Nanobody variants against a DprA winged helix domain

The target is a DprA winged helix domain-containing protein from Caulobacteraceae.

Target sequence, possibly one domain of the protein: MEDVLRALESFGGFREPERPFAPSPVPDTEIDAVRERVAALLSPTPVSRDELVRAAGAPASVVFAALVELTLAGRAELLPGGLVAGL

Starting nanobody, numbered sequentially rather than by an antibody scheme: QVQLVESGGGLVQAGGSLRLSCAASGRTSDIEMWGWFRQAQGKEREFVATIVWEWNFIYYTNSVKGRFTISRDDATNTVYLQMNSLKPEDTAIYYCAAATVGGEYSPEGGGNLDYWGQGTQVTVSS

Here is the predicted structure of the unmutated complex.
Amino acid sequence: MEDVLRALESFGGFREPERPFAPSPVPDTEIDAVRERVAALLSPTPVSRDELVRAAGAPASVVFAALVELTLAGRAELLPGGLVAGL
Amino acid sequence: QVQLVESGGGLVQAGGSLRLSCAASGRTSDIEMWGWFRQAQGKEREFVATIVWEWNFIYYTNSVKGRFTISRDDATNTVYLQMNSLKPEDTAIYYCAAATVGGEYSPEGGGNLDYWGQGTQVTVSS
């Protein structure tokens, strides 16, 4: 099991990514904002979670958390092959 | 059909630990998302933890991060919730839930997990 928060907290020596990478530990308010941004990208036409990560412009862990929250709230549906549809 | 049975609940002192189990039977090969939820007396059911198997992704509600660990044993179709450093506010009925991914998908699963267990009581005394 990977713990994204733990990985983010042990920052030393990250030089290879030249652009901003994932922000510090994922706060609830950041997930809330990303959740609504991701929800706006969803439609009844399935789209891949990877495409959603690119379109949302947020770290994959944050987008995945937002998708889980949307699914639990009845606003999204997980489909085979990493696809997601809006409800 | 999928059936979920929780076990492992009980009474424990604050600071103690419990491990909940959720055994799945039936057509379990399609389960993609497992979750633990809890409901304290007089409160709404709240999300605790989930594992999305295909994504290799685990997500926890903030109040349990660092204390609870969700895991899955494929060989036995069982999901666990290891609860450490328990607090009186963790007292609740804990429910296991699962959603399937696939061609027999039901509209009823569009916002809720499709299958739920009966619940197991966890009581943390101070």
């Amino acid at each position: 099991m990977e713990d994204v928060l733990r990985a983010l907290e042990s920052f030393g020596g990250f030089r290879e990514p030249e652009r901003p990478f994932a922000p510090s530990p994922v706060p609830d308010t950041e997930i809330d904002a990303v959740r609504e941004r991701v929800a706006a990208l969803l439609s009844p036409t399935p789209v891949s979670r990877d495409e959603l990560v690119r379109a949302a412009g947020a770290p994959a862990s944050v987008v995945f958390a937002a998708l889980v929250e949307l699914t639990l709230a009845g606003r999204a549906e997980l489909l085979p092959g990493g696809l997601v549809a809006g409800l | 059909q999928v059936q979920l049975v929780e076990s492992g609940g009980g009474l424990v002192q604050a600071g103690g630990s419990l491990r909940l189990s959720c055994a799945a039977s039936g057509r379990t090969s399609d389960i993609e998302m497992w979750g633990w939820f809890r409901q304290a007396q007089g409160k709404e059911r709240e999300f605790v933890a989930t594992i999305v198997w295909e994504w290799n992704f685990i997500y926890y509600t903030n109040s349990v991060k660092g204390r609870f660990t969700i895991s899955r044993d494929d060989a036995t179709n069982t999901v666990y919730l290891q609860m450490n450093s328990l607090k009186p506010e963790d007292t609740a009925i804990y429910y296991c839930a699962a959603a399937t991914v696939g061609g027999e998908y039901s509209p009823e699963g569009g916002g809720n997990l499709d299958y739920w267990g009966q619940g197991t009581q966890v009581t943390v005394s101070s």

Every structure and effect described here is a computed prediction, and none comes from a measurement.

1. Problem: What does Y59→H/N112→P do to the starting binder? Solution: The predicted effect is positive, and this variant becomes the working design. In CDR2, H59 keeps the tyrosine's hydrogen bond to target E69 but gives up target I31. In CDR3, N112 only grazes target T71, whereas proline rests against both T71 and L72 in a shifted pose. The added nonpolar contact may explain the gain, though the two substitutions are not separated here.

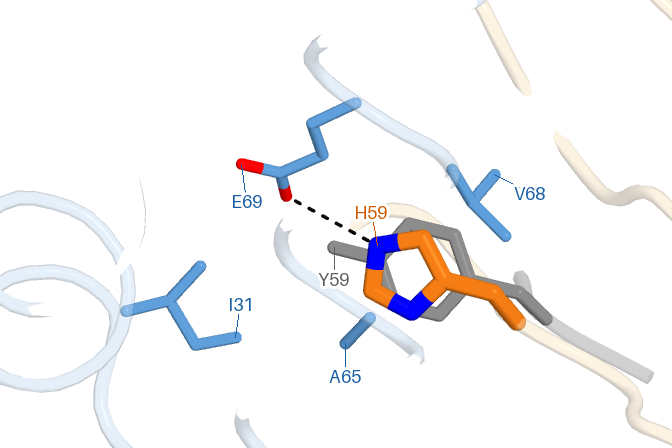
Binder Y59→H beside target I31, A65, V68 and E69, with the old side chain in gray, the new one in orange and target residues in blue. These views use one predicted model apiece and draw its polar contacts as dashes; the description keeps to bonds found in a majority of the models.

2. Problem: How does the working design respond to E54→K/W55→T/Y105→R? Solution: It is predicted to bind far worse, and the substitutions are dropped. Beforehand, binder E54 hydrogen-bonds to the backbone of target G81 and G82, binder W55 lies against target R49, F64, L67 and L78, and binder Y105 meets target L79. The variant cannot be placed reliably. Reversing a charge and removing two aromatic rings could disturb all of these interactions.

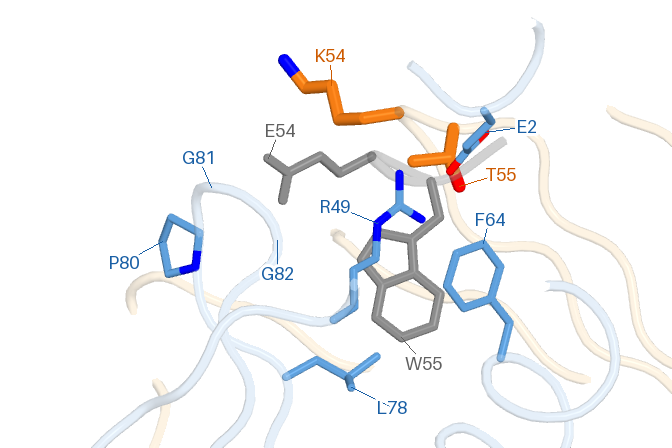
Binder W55→T/E54→K overlaid on the earlier pose, near target R49, F64, L78, G81 and G82.

3. Problem: What follows from H59→L/E104→W? Solution: The predicted effect is negative, so the working design stands. Leucine at binder position 59 still touches target V68, but it loses A65 and cannot hydrogen-bond to E69. Binder W104 reaches target E77, where the glutamate had no lasting partner. The pose moves, and the new contact apparently fails to make up for what is lost.

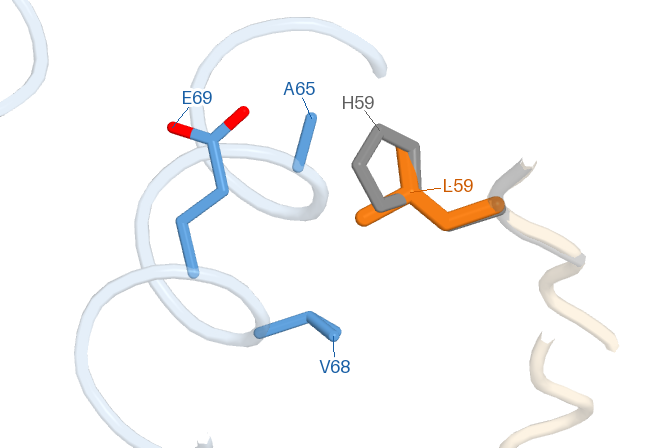
Binder H59→L near target A65, V68 and E69, with the old binder overlaid on the new pose.

4. Problem: Does L113→F alone make a difference? Solution: Predicted binding is essentially unchanged, and the working design keeps L113. The larger ring in CDR3 makes fuller contact with target L72, which the leucine only brushes. As the pose shifts, however, binder F37 leaves L72 and binder M33 leaves target T71, so gains and losses may cancel.

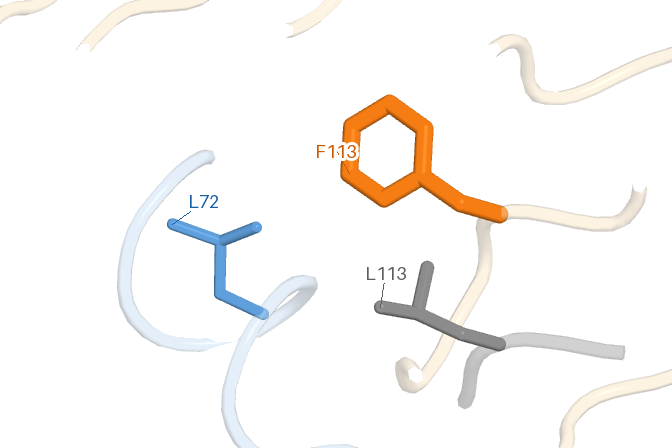
Binder L113→F next to target L72.

5. Problem: What happens with P112→G? Solution: The variant is predicted to bind worse, and proline stays. Binder P112 sits against the target's helical T71 and L72, while glycine only skims those residues and G74. New contacts from binder M33 and T50 do not rescue the shifted pose. Glycine has no side chain and frees the backbone, so both lost contact and a looser CDR3 are plausible causes.

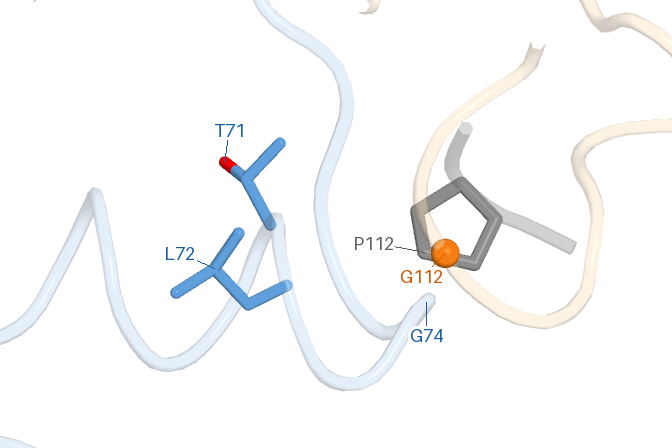
Binder P112→G beside target T71, L72 and G74.

6. Problem: How does V52→G/E54→D fare? Solution: The predicted effect is strongly negative, and neither CDR2 substitution is kept. In the working design, V52 touches target L78 and E54 bonds to the backbone of the target's G81–G82 loop. No dependable pose emerges for the variant. Glycine removes a hydrophobic side chain, and aspartate, one carbon shorter than glutamate, may not reach the loop. Either could be responsible.

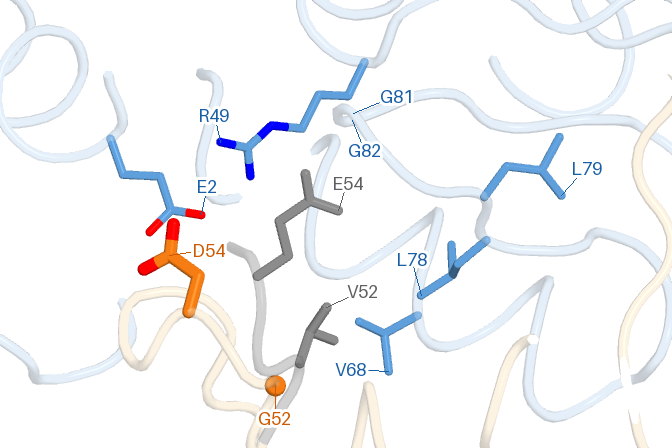
Binder E54→D/V52→G overlaid on the earlier pose, near target R49, L78, L79, G81 and G82.

7. Problem: What is the effect of W55→Q by itself? Solution: Predicted binding is far worse, and W55 stays. The binder's tryptophan spans target R49, F64 and L67 in the helices and L78 in a strand. With glutamine, the binder's placement becomes uncertain. This single substitution shows that position 55 matters in its own right, probably because a smaller, polar amide cannot cover a mostly hydrophobic patch as the broad indole ring does.

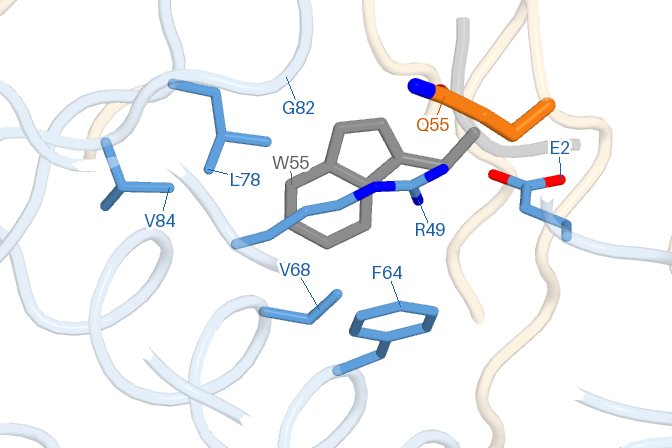
Binder W55→Q overlaid on the earlier pose, among target R49, F64, V68, L78 and V84.

8. Problem: What does E32→L bring? Solution: The variant is predicted to bind better and becomes the working design. In CDR1, glutamate makes only glancing contact with target L78, whereas leucine settles against target L79 and P80. Those nonpolar side chains offer nothing to a carboxylate, so a hydrophobic partner likely suits them better. The gain comes even though binder M33 loses contact with target T71.

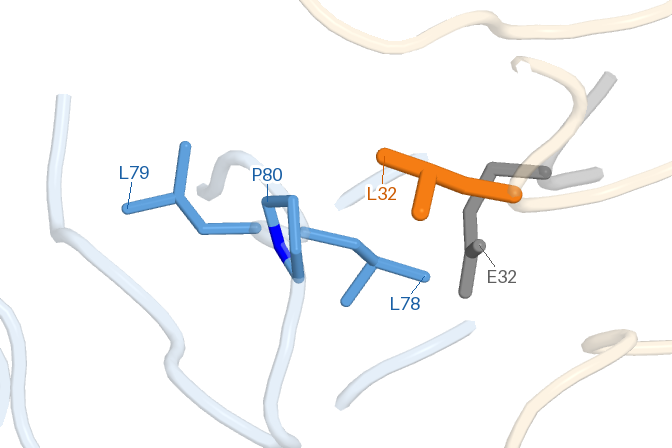
Binder E32→L beside target L78, L79 and P80.

9. Problem: Where does E54→A/H59→T lead? Solution: The predicted effect is negative, and the variant is set aside. Alanine cannot make the hydrogen bonds from binder position 54 to target G81 and G82. Binder T59 loses the bond to target E69 and only brushes target L8 and V68 as the pose shifts. Losing polar anchors at separate sites is a likely cause, with the share of each unknown.

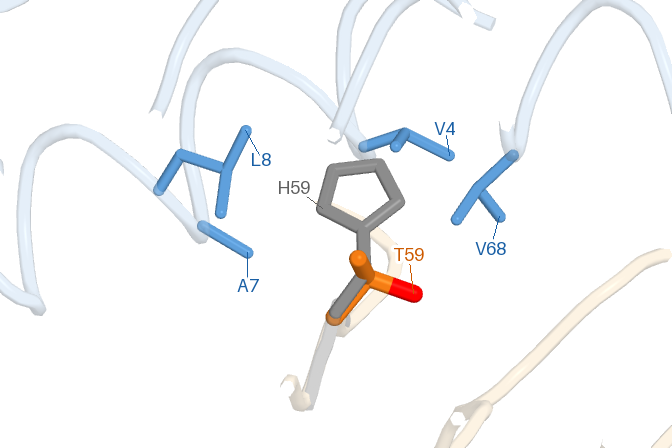
Binder H59→T near target V4, A7, L8 and V68, with the old binder overlaid on the new pose.

10. Problem: How does P112→R compare with the working design? Solution: The predicted effect is neutral, so P112 remains. Arginine trades the proline's contacts with target T71 and L72 for target G74 and L87, while binder M33 picks up target V68 and T71. Set beside the glycine variant, this suggests that position 112 benefits from a side chain that reaches the target, and that proline's rigidity is not essential.

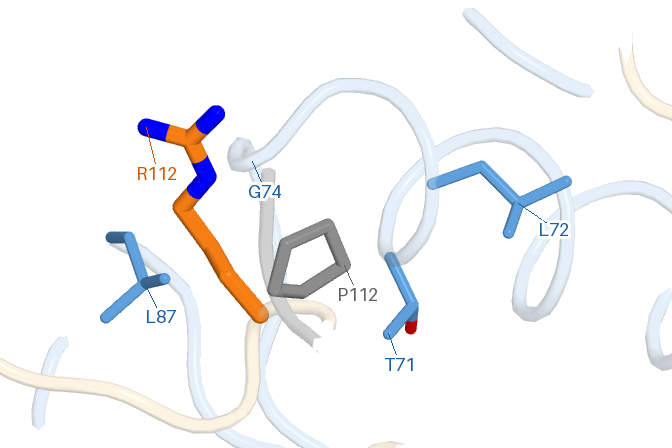
Binder P112→R among target T71, L72, G74 and L87.

11. Problem: What comes of F57→W/G110→A? Solution: This pair is predicted to bind worse and is not carried forward. Binder F57 lies along a target helix, touching S61, F64, A65 and V68, and tryptophan retains only S61 and F64. Binder A110 adds just a faint touch on target L72, where glycine had no stable contact. The pose shifts, perhaps because the bulkier ring fits the helix less well, though the alanine may contribute.

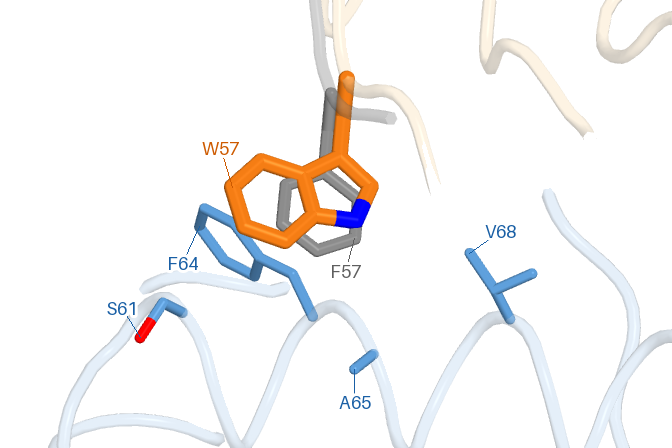
Binder F57→W beside target S61, F64, A65 and V68.

12. Problem: What does T50→D/G110→S do? Solution: The predicted effect is strongly negative, leaving the working design as it is. Binder T50 sits against target V68 and L72, and binder G110 has no regular partner. The variant yields no trustworthy pose. Burying an aspartate against hydrophobic residues would be costly, which is a reasonable explanation, but the serine is not tested alone.

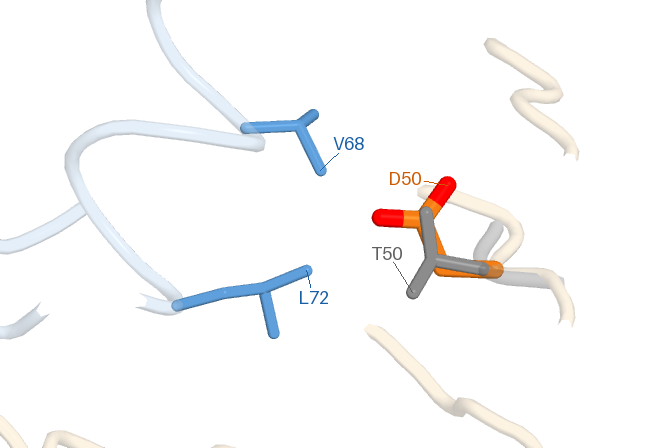
Binder T50→D overlaid on the earlier pose, near target V68 and L72.

13. Problem: How does the binder respond to Y105→P? Solution: Predicted binding stays about level, and Y105 is retained. The tyrosine leans on target G74 and L87, while proline makes no persistent contact. Binder M33 regains target T71. In this pose, the tyrosine's contacts seem either to be worth little or to be easily offset.

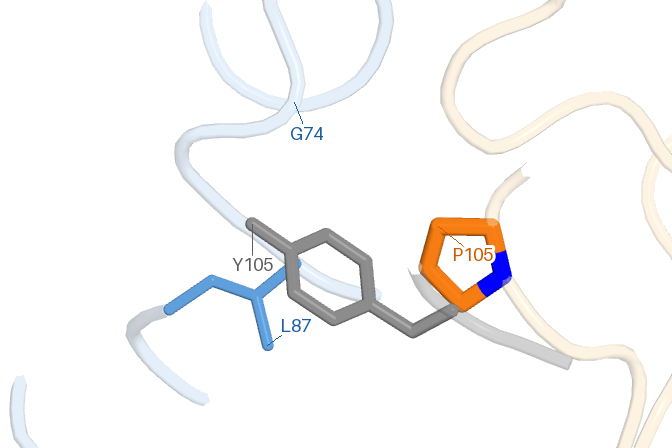
Binder Y105→P near target G74 and L87.

14. Problem: What is the result of W55→R/Y105→H? Solution: The variant is predicted to bind far worse and is discarded. Binder R55 leaves the tryptophan's hydrophobic patch and ends up near target R15, another positive charge. Binder H105 loses target G74 and L87. In the altered pose, binder W53 reaches target R49 and F64, but binder E54 lets go of target G81 and G82. The earlier single substitutions at 55 and 105 point to the missing tryptophan as the likelier cause.

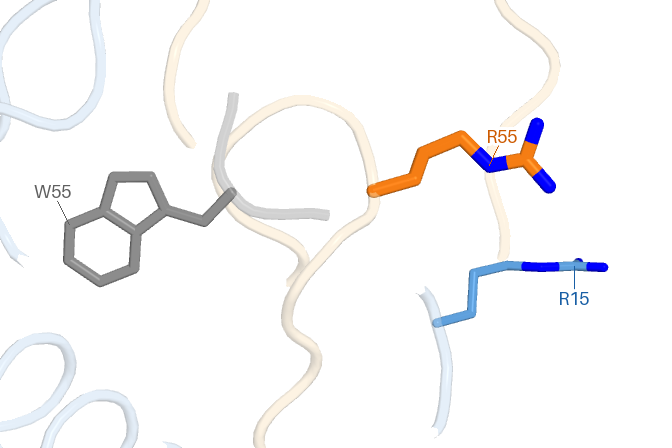
Binder W55→R near target R15, with the old binder overlaid on the new pose.

15. Problem: How does W34→I/H59→Y/L113→F turn out? Solution: The predicted effect is positive, and all three substitutions enter the working design. Binder Y59 keeps the histidine's hydrogen bond to target E69 and also presses against that residue. Binder F113 reaches target L72, which the leucine does not hold steadily. Position 34 has no stable target contact before or after, so contacts cannot explain its role. The pose shifts, and binder Y105 now hydrogen-bonds to the backbone of target L72. Since L113→F alone was neutral earlier, the gain may depend on the combination.

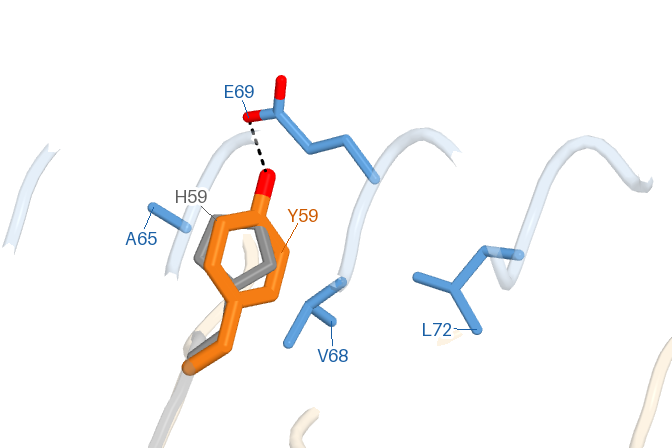
Binder H59→Y near target A65, V68, E69 and L72, with the old binder overlaid on the new pose.

16. Problem: What changes with Y59→K/Y105→L/F113→Y? Solution: Predicted binding is worse, so the working design holds. Binder K59 forms a salt bridge with target E69, and binder Y113 still meets target L72. Binder L105, however, merely grazes target L87, giving up the tyrosine's hydrogen bonds to the backbone of target L72 and G74. That loss may outweigh the salt bridge, although three substitutions and a shifted pose prevent a firm assignment.

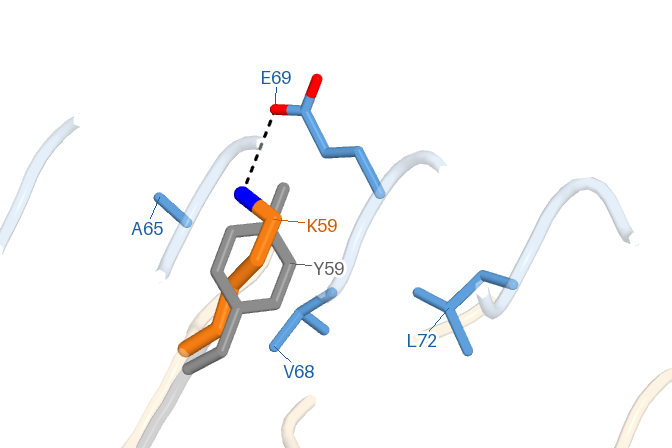
Binder Y59→K beside target A65, V68, E69 and L72.

17. Problem: What about N56→G/Y105→L/F113→L? Solution: The predicted effect is negative, and none is adopted. Binder L105 lacks the tyrosine's hydrogen bonds and only skims target E77, while binder L113 keeps just a light touch on target L72. Position 56 has no lasting contact with either residue. A weaker CDR3 hold around target L72 is a plausible reading, and Y105 may matter more in this working design than it did in variant 13.

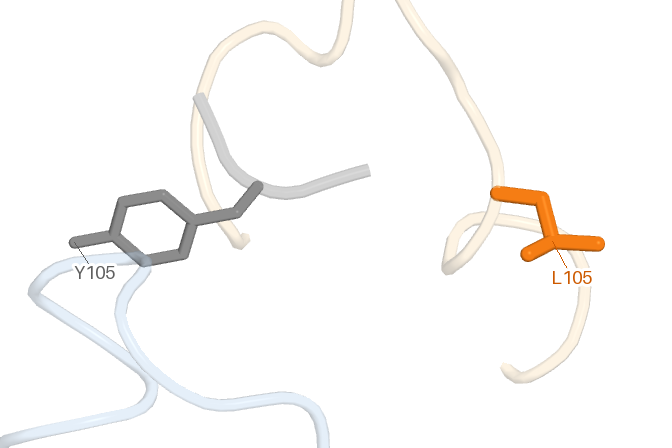
Binder Y105→L, with the old binder overlaid on the new pose.

18. Problem: How does L32→P/E54→Y/Y105→E perform? Solution: It is predicted to bind far worse and is not kept. Binder P32 loses target P80 and only brushes L78. Binder Y54 lies against target L79 and P80 instead of bonding to G81 and G82, and binder E105 has no steady partner. The shifted pose gains a hydrogen bond from the backbone of binder G102 to target E77, apparently too little to offset losses in all three CDRs.

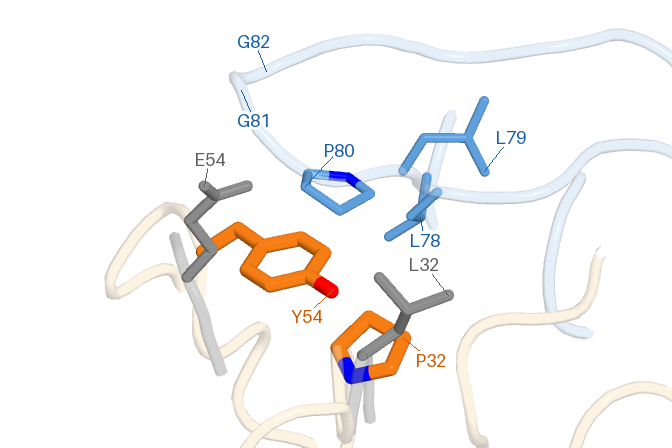
Binder E54→Y/L32→P near target L78, L79, P80, G81 and G82.

The best design overall is variant 15, which is predicted to bind far better than the start. It carries E32→L/W34→I/N112→P/L113→F, with position 59 back at its original tyrosine.

Final sequence: QVQLVESGGGLVQAGGSLRLSCAASGRTSDILMIGWFRQAQGKEREFVATIVWEWNFIYYTNSVKGRFTISRDDATNTVYLQMNSLKPEDTAIYYCAAATVGGEYSPEGGGPFDYWGQGTQVTVSS

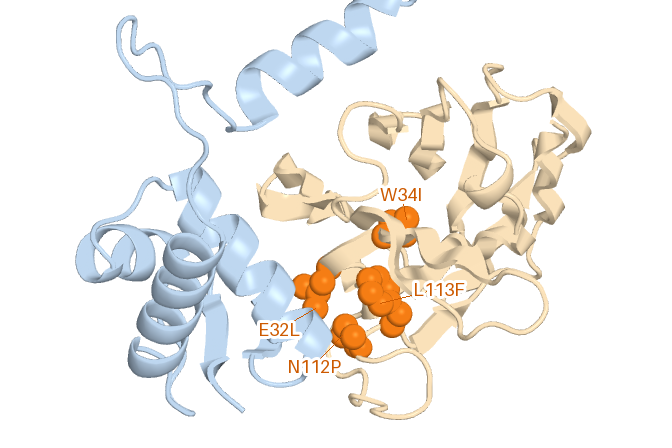
The final complex, with the target in pale blue, the binder in pale orange and side chains that differ from the start as orange spheres.

The predictions favor a binder that covers this target's hydrophobic surface with aromatic side chains from CDR2. The clearest case is binder W55, over target R49, F64, L67, L78 and V84. Beside it, binder F57 follows the target helix from S61 to V68. Hydrogen bonds flank this core: binder E54 reaches the backbone of target G81 and G82, and tyrosine or histidine at binder position 59 bonds to target E69. Support for positions 54, 57 and 59 comes only from combined substitutions.

In CDR1, the predictions favor nonpolar leucine over glutamate at binder position 32, facing target P80. In CDR3, they favor a side chain at 112 that reaches the target, with proline and arginine about equal. Binder Y105 and F113 join P112 and framework F47 around target L72, and Y105 adds hydrogen bonds to the target backbone, though the value of 105 and 113 seems to depend on the pose.

The predictions weigh most clearly against a polar replacement for binder W55, and also against glycine at 112. With less certainty, they disfavor replacing E54, removing the side chain at 52, enlarging F57, or putting a charge at binder position 50 next to target V68 and L72.